# Designing a nanobody against a DUF2147 domain-containing protein

The target, a DUF2147 domain-containing protein from Aquabacterium sp.: MARILSTFLRRGALALSCLAGAAHAGDLPALAGRWLTANGNLEVDFQPCGDAWCGKVIRELGNQSMSRPGEAMDAADRAPIVGRTLVSDLRPGNCNTADDITYSLPSDCGTWYGTIYNRENGRSYDTTLQVDGEGRLVVRPYVGLPFIGRTLLWTRADDGLAPTAAGKPDTAHTAQAAK

The starting nanobody, numbered sequentially along its chain: QVQLVESGGGLVQAGGSLRLSCAASGNLGDEHYMGWYRQTPGSQRELVATILSRGGSFAGNTNYVDSVKGRFTISGDNAKNTVYLQMSSLKPEDTAVYYCNLIDFGGLILGFDEYWGQGTQVTVSS

Predicted starting complex, target first:
Amino acid sequence: MARILSTFLRRGALALSCLAGAAHAGDLPALAGRWLTANGNLEVDFQPCGDAWCGKVIRELGNQSMSRPGEAMDAADRAPIVGRTLVSDLRPGNCNTADDITYSLPSDCGTWYGTIYNRENGRSYDTTLQVDGEGRLVVRPYVGLPFIGRTLLWTRADDGLAPTAAGKPDTAHTAQAAK
Amino acid sequence: QVQLVESGGGLVQAGGSLRLSCAASGNLGDEHYMGWYRQTPGSQRELVATILSRGGSFAGNTNYVDSVKGRFTISGDNAKNTVYLQMSSLKPEDTAVYYCNLIDFGGLILGFDEYWGQGTQVTVSS
Repeated sequence: MARILSTFLRRGALALSCLAGAAHAGDLPALAGRWLTANGNLEVDFQPCGDAWCGKVIRELGNQSMSRPGEAMDAADRAPIVGRTLVSDLRPGNCNTADDITYSLPSDCGTWYGTIYNRENGRSYDTTLQVDGEGRLVVRPYVGLPFIGRTLLWTRADDGLAPTAAGKPDTAHTAQAAK
Repeated sequence: QVQLVESGGGLVQAGGSLRLSCAASGNLGDEHYMGWYRQTPGSQRELVATILSRGGSFAGNTNYVDSVKGRFTISGDNAKNTVYLQMSSLKPEDTAVYYCNLIDFGGLILGFDEYWGQGTQVTVSS
């Protein structure tokens, strides 16, 4: 009584893996997607750019001066802003702690570092970005060290397509925008 | 424009104390940082201490470089638009030119103006 098993075969799969290519799955940062700037002038979309993240202007909603409340902006940079990168080279902070650094690194998990552009004066500034516990984007341009800066709050911008007749968009993520 | 005038520098023995003053003149925004930087020859300027003024009041948001914590105290006097650096337990490595700095975040959104004083020498002898 003989019993033979057959074994086949060659493979051919090269399905190699793109390893880090799986970065798309489950790796979206909380800042991803669309946000309204603090003064409501711009809608900004955050997406990957090269090996960093960037915020690109997708809509211009207003033209308020950033230095003169209630006045129209007289921008030093008059080029159209839609399609331009407003926030660039965003890179995540470090989740490891170093007790000797009291203001920028030891607890900066979830903080992103990059550059923000101000077309009104034509200048760029170092900035941090972090999504807070209320789902707002905390944008903090700074000078030299992060604690020398000013905090701006941006709100998530996912509201334009809700049915207008029935009332508001899904309030789960547009509650701040209602203000 | 804003002008900054420092005073209070000089020569002091190690372990001694000095008080620096910086008076600001001109129109300031209602949110600005004032502070002190120091520089030795051949080095870049280094932050020493800052304090935030908001709404015509110093808000108590103070920051110090680690090497001066517990020895130096920054404070402000709203009525005089003046900040002070109380320096105690001075060490020879504190010898530098000390510069007053003001960063005015005037306006509501994004942007600032930066101003510097001419500097005052602090020399700590051993």

All structures and effects on binding described here are computed predictions, not measurements.

## Tyr33Phe and Leu110Tyr

How does the Tyr33Phe, Leu110Tyr mutant stack up against the starting design on predicted binding?

Behind it. In CDR1, Tyr33 hydrogen-bonds to the target's Arg140 and the backbone of Phe147 and Gly149; Phe, lacking the hydroxyl, only rests against the target's Ile148. In CDR3, Tyr110 keeps leucine's packing on the target's Ile116, Asn118, Tyr125 and Pro141 and adds Met66 and Leu152, but loses the backbone hydrogen bond to Asn118. The binder's Phe105 and Ile109 lose backbone bonds too, suggesting that the bulky ring displaces the loop.

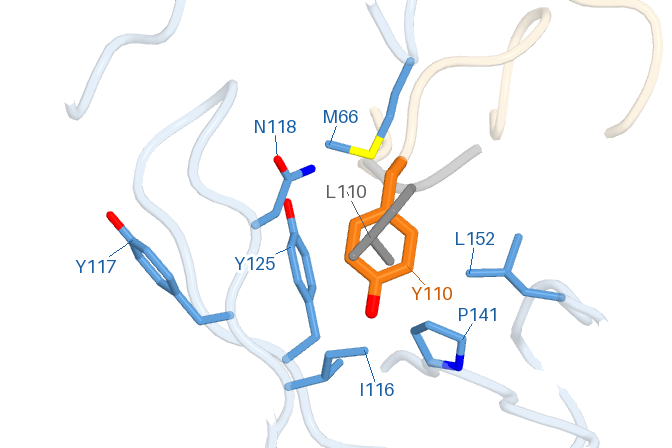
Leu110Tyr near the target's Ile116, Asn118 and Tyr125, with the old side chain gray, the new one orange and target residues blue. Dashes in these pictures mark polar contacts in a single prediction; the discussion ignores those that don't recur across predictions.

## Phe105Leu and Ile109Asn

Is the Phe105Leu, Ile109Asn mutant worth pursuing for binding?

No, it is predicted to bind worse. Both mutations lie in CDR3. Phe105 lies against the target's Gly149 and Arg150, which leucine only grazes. Ile109 packs against the target's Met66 and Leu152 and forms a backbone hydrogen bond with Met66, whereas asparagine hardly makes contact. A polar amide probably suits these greasy neighbors poorly.

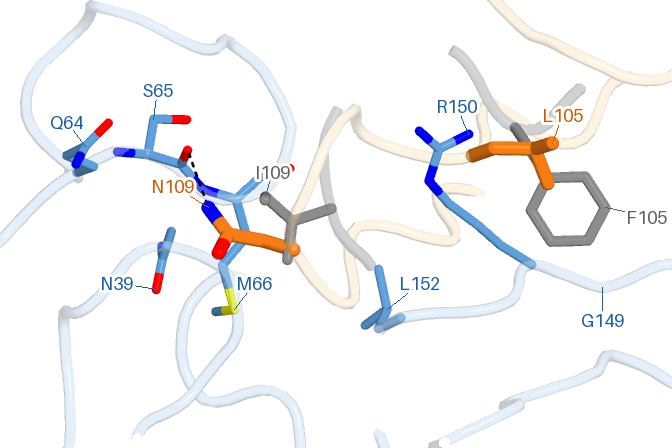
Ile109Asn and Phe105Leu with the target's Met66, Gly149, Arg150 and Leu152.

## Ile103Trp and Ile109Arg

What is the call on Ile103Trp with Ile109Arg: keep, cut or indifferent?

Cut; predicted binding worsens. Ile103, in CDR3, normally touches the target's Val143, and Ile109 its Met66 and Leu152. The mutant cannot be placed reliably, so its contacts are unknown. Extra bulk or a charge at these hydrophobic sites could be responsible.

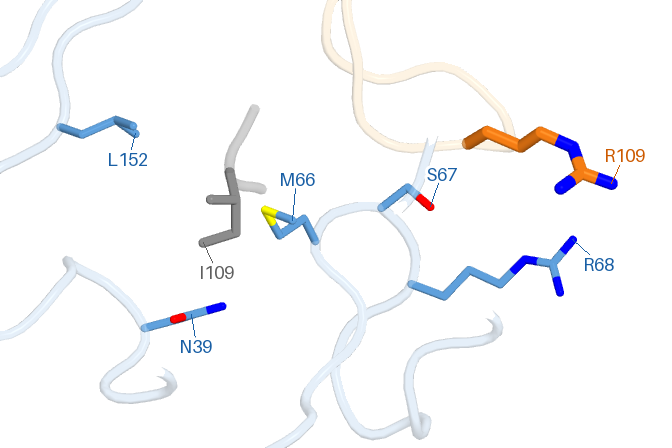
Ile109Arg laid onto the earlier design's pose, near the target's Met66, Ser67 and Leu152.

## Tyr33Phe and Leu108Met

Where does the Tyr33Phe, Leu108Met mutant stand against the best design so far?

Ahead of it in predicted binding, so both mutations carry forward. Phe33 again gives up tyrosine's hydrogen bonds, but now packs along the target's Phe147, Ile148 and Gly149, a largely nonpolar loop. In CDR3, Leu108 only skims the target, while flexible Met108 reaches its Ser67 and makes a backbone hydrogen bond to Arg150. The binder's Phe105 loses its own bond to that arginine. The hydroxyl at binder position 33 appears dispensable, though neither mutation can take sole credit.

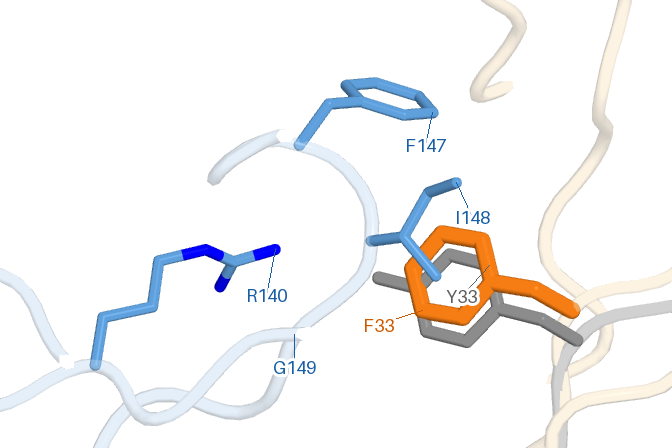
Tyr33Phe beside the target's Arg140, Phe147, Ile148 and Gly149.

## Phe105Asn and Phe112Leu

Does the Phe105Asn, Phe112Leu mutant merit pursuing?

No, it is predicted to bind far worse. The mutations remove the CDR3 rings that cover the target's Gly149 and Arg150 (Phe105) and its Tyr125 and Val143 (Phe112). No dependable pose emerges, but the smaller replacements plausibly cannot cover the same surface.

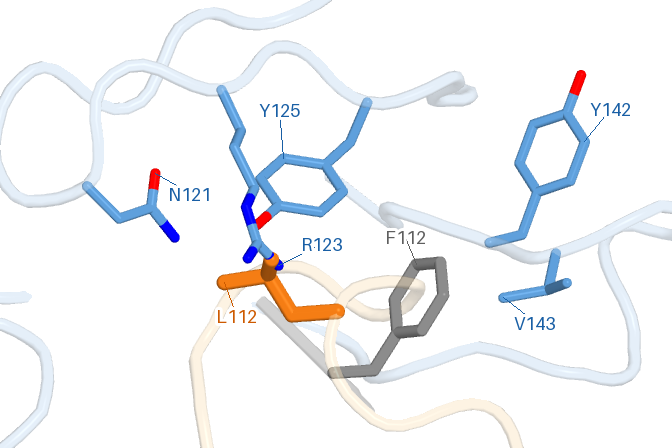
Phe112Leu laid onto the earlier design's pose, near the target's Tyr125 and Val143.

## Phe105Pro and Met108Leu

Keep, cut or indifferent on Phe105Pro with Met108Leu?

Cut; computed binding worsens sharply. Pro105 scarcely reaches the target's Gly149 and Arg150, and the pose shifts. Leu108 leaves methionine's site by the target's Ser67 for its Asn118, Tyr125, Pro141 and Leu152, while the binder's Glu31 loses its salt bridge to the target's Arg150. Proline restricts the backbone and may reshape CDR3.

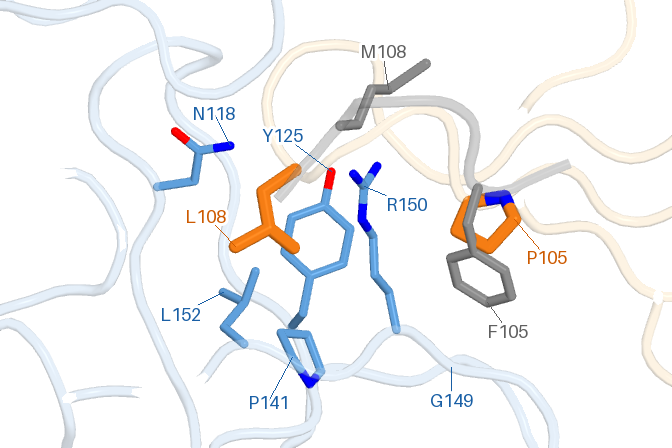
Met108Leu and Phe105Pro, with the old binder laid onto the new pose, near the target's Asn118, Tyr125 and Arg150.

## Gly106Arg and Gly107Asn

How does the Gly106Arg, Gly107Asn mutant compare with the best design so far?

It falls far behind in predicted binding. Arg106 retains glycine's backbone hydrogen bond to the target's Arg150, and Asn107 settles against the target's Pro69, which glycine only brushed. The contacts explain little of so large a drop. CDR3 may need backbone angles that glycine adopts most easily.

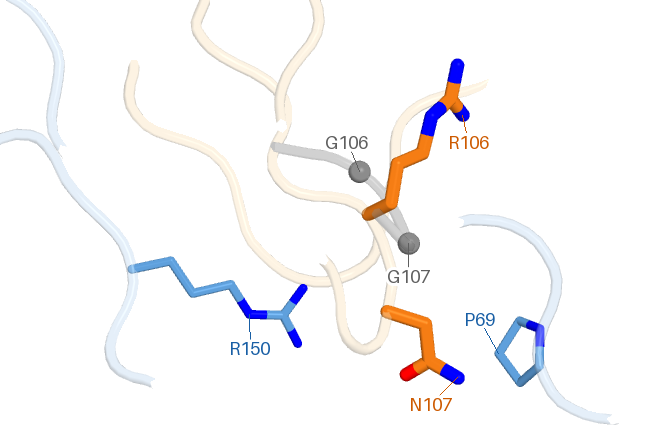
Gly107Asn and Gly106Arg with the target's Pro69 and Arg150.

## His32Tyr and Leu110Ile

Is there a case for pursuing the His32Tyr, Leu110Ile mutant?

Yes, it is predicted to bind better, and both mutations are kept. Binder position 32, in CDR1, has no lasting target contact before or after. Ile110 preserves leucine's packing on the target's Ile116, Asn118 and Tyr125 and the backbone bond to Asn118, while trading Pro141 for Met66 and Leu152. The binder's Met108 gains the target's Met66 and Glu120, and Phe105 takes over from Gly106 in bonding to the target's Arg150. Isoleucine's branching may fit this mostly hydrophobic patch better, although an indirect effect of Tyr32 remains possible.

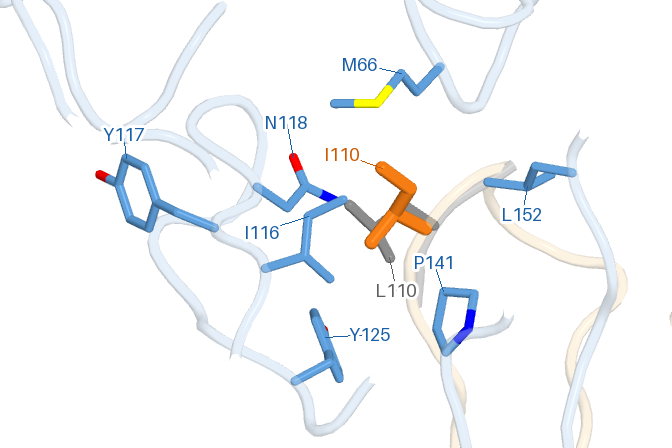
Leu110Ile among the target's Met66, Ile116, Asn118, Tyr125, Pro141 and Leu152.

## Phe33Ile and Gly106Asp

What is the verdict on Phe33Ile with Gly106Asp: keep, cut or indifferent?

Cut; predicted binding is far worse. Isoleucine replaces the flat ring lying along the target's Phe147 to Gly149, and aspartate replaces a glycine that now only brushes its Arg150. An acid near that arginine might look attractive, but no trustworthy pose results. Lost ring packing or lost loop flexibility could be the cause.

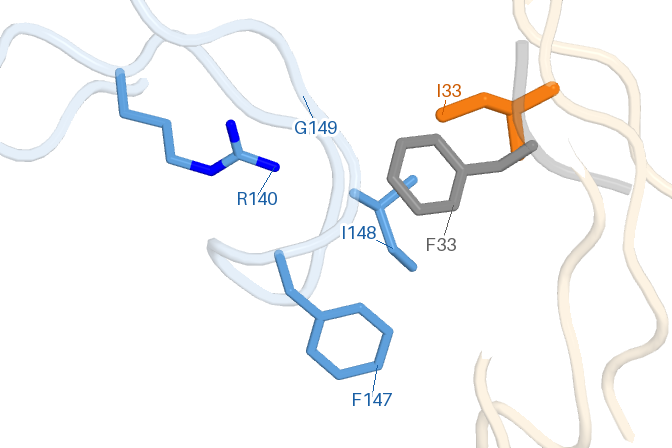
Phe33Ile with the target's Arg140, Phe147, Ile148 and Gly149.

## Asp30Asn and Gly106Lys

How does the Asp30Asn, Gly106Lys mutant stack up on predicted binding?

Behind the best design so far. Asp30, in CDR1, and Gly106 both lightly touch the target's Arg150, and neither replacement holds a contact. The binder's Glu31 also loses its packing on that arginine, and Phe105 its backbone bond to it. Removing a negative charge and adding a positive one may be unfavorable so near an arginine.

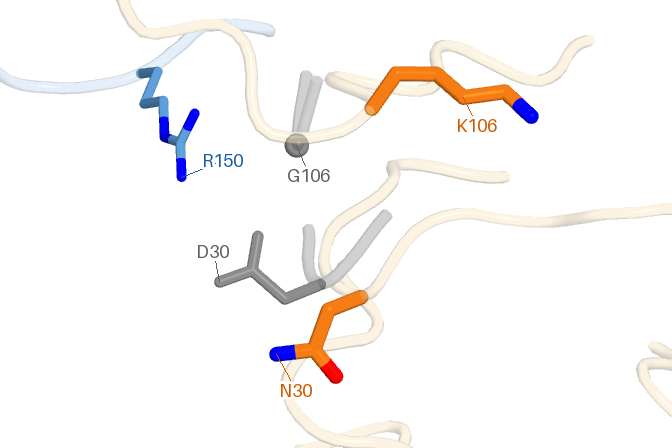
Gly106Lys and Asp30Asn with the target's Arg150.

## Gly106Tyr and Phe112Val

Is the Gly106Tyr, Phe112Val mutant worth taking further?

No, it is expected to bind far worse. Tyr106 lands on the target's Ser67, while the binder's Met108 loses the target's Ser67 and Glu120, perhaps through crowding. Val112 stays against the target's Tyr125 and adds a backbone bond to it, but no longer reaches Val143 as the ring did. Even a new salt bridge from the binder's Asp30 to the target's Arg150 does not compensate.

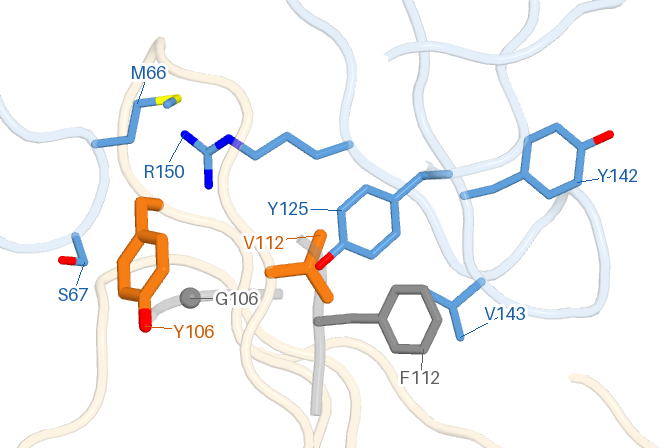
Phe112Val and Gly106Tyr near the target's Ser67, Tyr125, Val143 and Arg150.

## Thr50Val and Gly111Thr

Should Thr50Val with Gly111Thr be kept, cut or treated with indifference?

Cut; modelled binding drops steeply. In CDR2, Val50 packs against the target's Phe147 and Ile148 just as threonine does. In CDR3, Gly111 skims the target's Tyr125, and threonine adds only glancing contact with Asn118 and Asn121. Farther away, the binder's Phe105 loses the target's Ile148 and its backbone bond to Arg150. A branched residue replacing glycine may strain the loop, though the local contacts do not settle this.

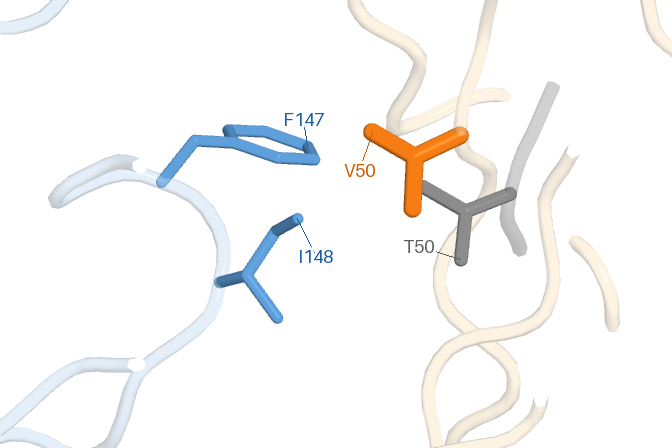
Thr50Val beside the target's Phe147 and Ile148.

## Asp30Thr and Gly111Glu

Where does the Asp30Thr, Gly111Glu mutant rank against the best design so far?

Far behind it in predicted binding. The original residues only graze the target, Asp30 at its Arg150 and Gly111 at its Tyr125, yet the mutant's placement becomes uncertain. With a second unfavorable mutant at binder position 111, glycine may matter there for loop shape or clearance.

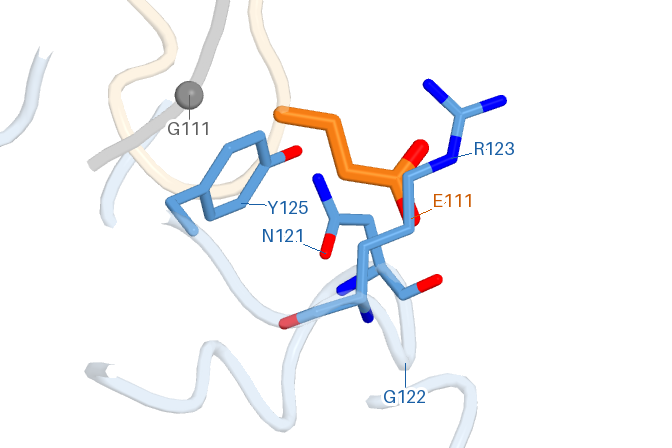
Gly111Glu laid onto the earlier design's pose, near the target's Asn121, Arg123 and Tyr125.

## Phe112Tyr and Glu114Gln

Is the Phe112Tyr, Glu114Gln mutant one to pursue?

Yes, it is predicted to bind better, and both mutations carry forward. Tyr112 keeps an aromatic ring against the target's Tyr125 and Val143. Gln114 removes a charge from CDR3 but, like glutamate, only brushes the target's Val143. No new contact explains the gain, and the binder's Met108 even loses its touch on the target's Asn121.

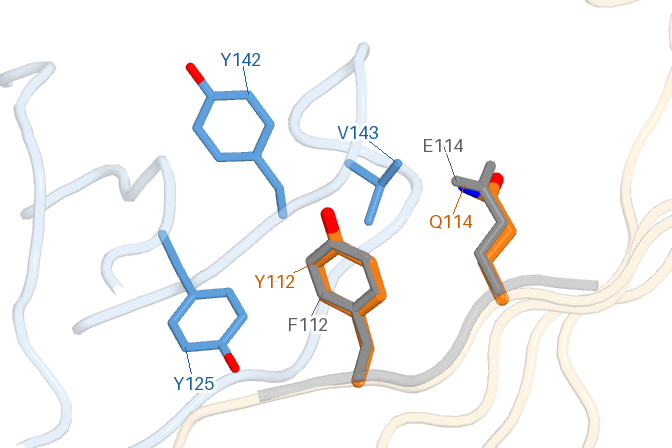
Phe112Tyr and Glu114Gln near the target's Tyr125, Tyr142 and Val143.

## Phe105Val and Gly107Thr

What is the call on Phe105Val with Gly107Thr: keep, cut or indifferent?

Cut; predicted binding worsens greatly. Phe105 spans the target's Ile148, Gly149 and Arg150, with a backbone bond to the arginine, but valine makes only faint contact. Thr107 loses glycine's light touch on the target's Ser67. The pose shifts, and the binder's Leu47 and Thr50 come off the target's Ile148. As with the other smaller replacements, the missing ring may leave CDR3 poorly anchored.

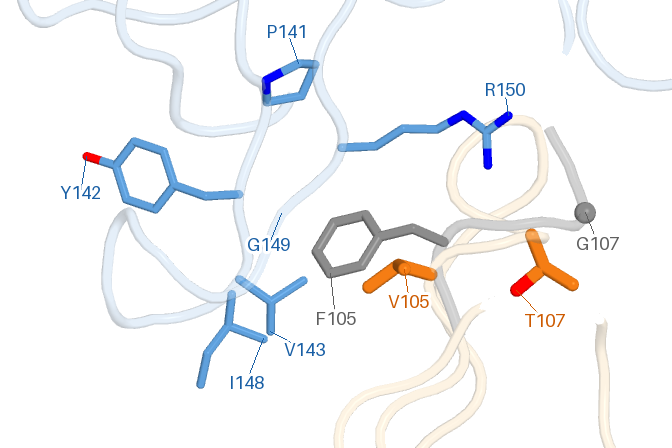
Phe105Val and Gly107Thr near the target's Ile148, Gly149 and Arg150.

## Met108Arg and Ile110Val

How does the Met108Arg, Ile110Val mutant fare against the best design so far?

It trails far behind in predicted binding. Arg108 makes a backbone bond to the target's Arg150 but gives up methionine's packing on Met66, Ser67 and Glu120. Val110 holds the target's Ile116, Asn118 and Tyr125 and picks up Pro141, but loses Met66 and Leu152. Both mutations withdraw from the target's Met66, so lost hydrophobic packing is a likely cause.

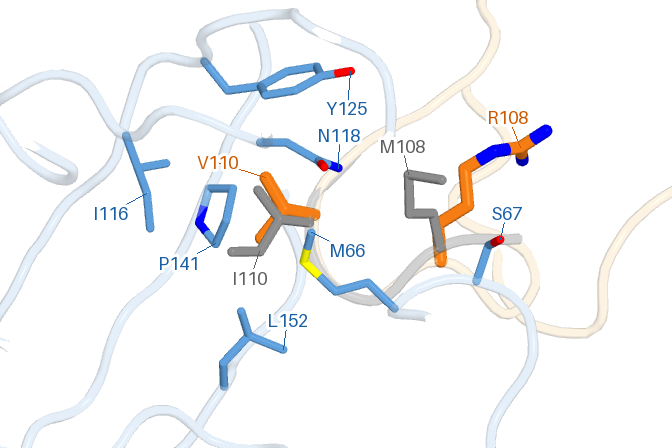
Ile110Val and Met108Arg near the target's Met66, Ser67, Asn118 and Leu152.

## What this target wants from a binder

The best design overall carries His32Tyr, Tyr33Phe, Leu108Met, Leu110Ile, Phe112Tyr and Glu114Gln. It is predicted to bind far better than the start, with a confidently modelled interface.

Its sequence: QVQLVESGGGLVQAGGSLRLSCAASGNLGDEYFMGWYRQTPGSQRELVATILSRGGSFAGNTNYVDSVKGRFTISGDNAKNTVYLQMSSLKPEDTAVYYCNLIDFGGMIIGYDQYWGQGTQVTVSS

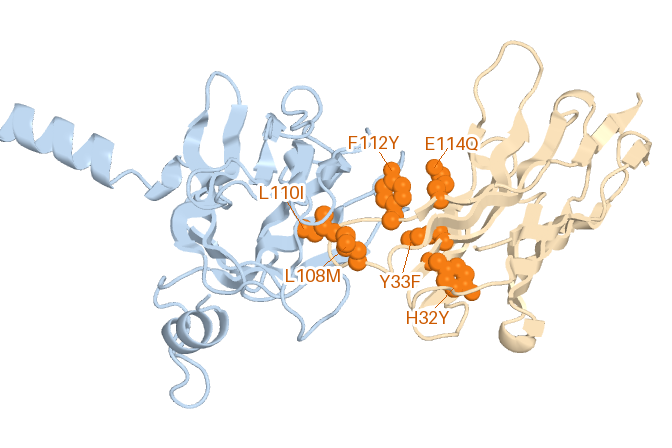
The final complex, with the target pale blue, the binder pale orange and side chains that differ from the start as orange spheres.

Mutations come in pairs here, so preferences at single positions are inferences. The predictions favor a mostly hydrophobic CDR3. Met108, Ile109 and Ile110 gather around the target's Met66, with Ile110 reaching its strand residues Ile116, Asn118, Tyr125 and Leu152. Backbone hydrogen bonds to the target's Met66, Asn118 and Arg150 accompany this packing.

Aromatic rings are favored at binder position 33, along the target's Phe147 to Gly149; at 105, against its Ile148 to Arg150; and at 112, against its Tyr125 and Val143. The binder's Thr50 and framework residues Leu47 and Asn63 add packing on the target's Phe147 and Ile148, while Ile103 covers the target's Val143 and Glu31 forms a salt bridge with its Arg150.

The predictions argue against replacing those rings with smaller side chains, putting charge at binder position 108, or putting polar or charged residues at 109. At 110, they favor isoleucine's size over tyrosine's or valine's. They also favor leaving the binder's Gly106, Gly107 and Gly111 alone: these hardly touch the target, yet every mutant that replaces one is predicted to bind worse.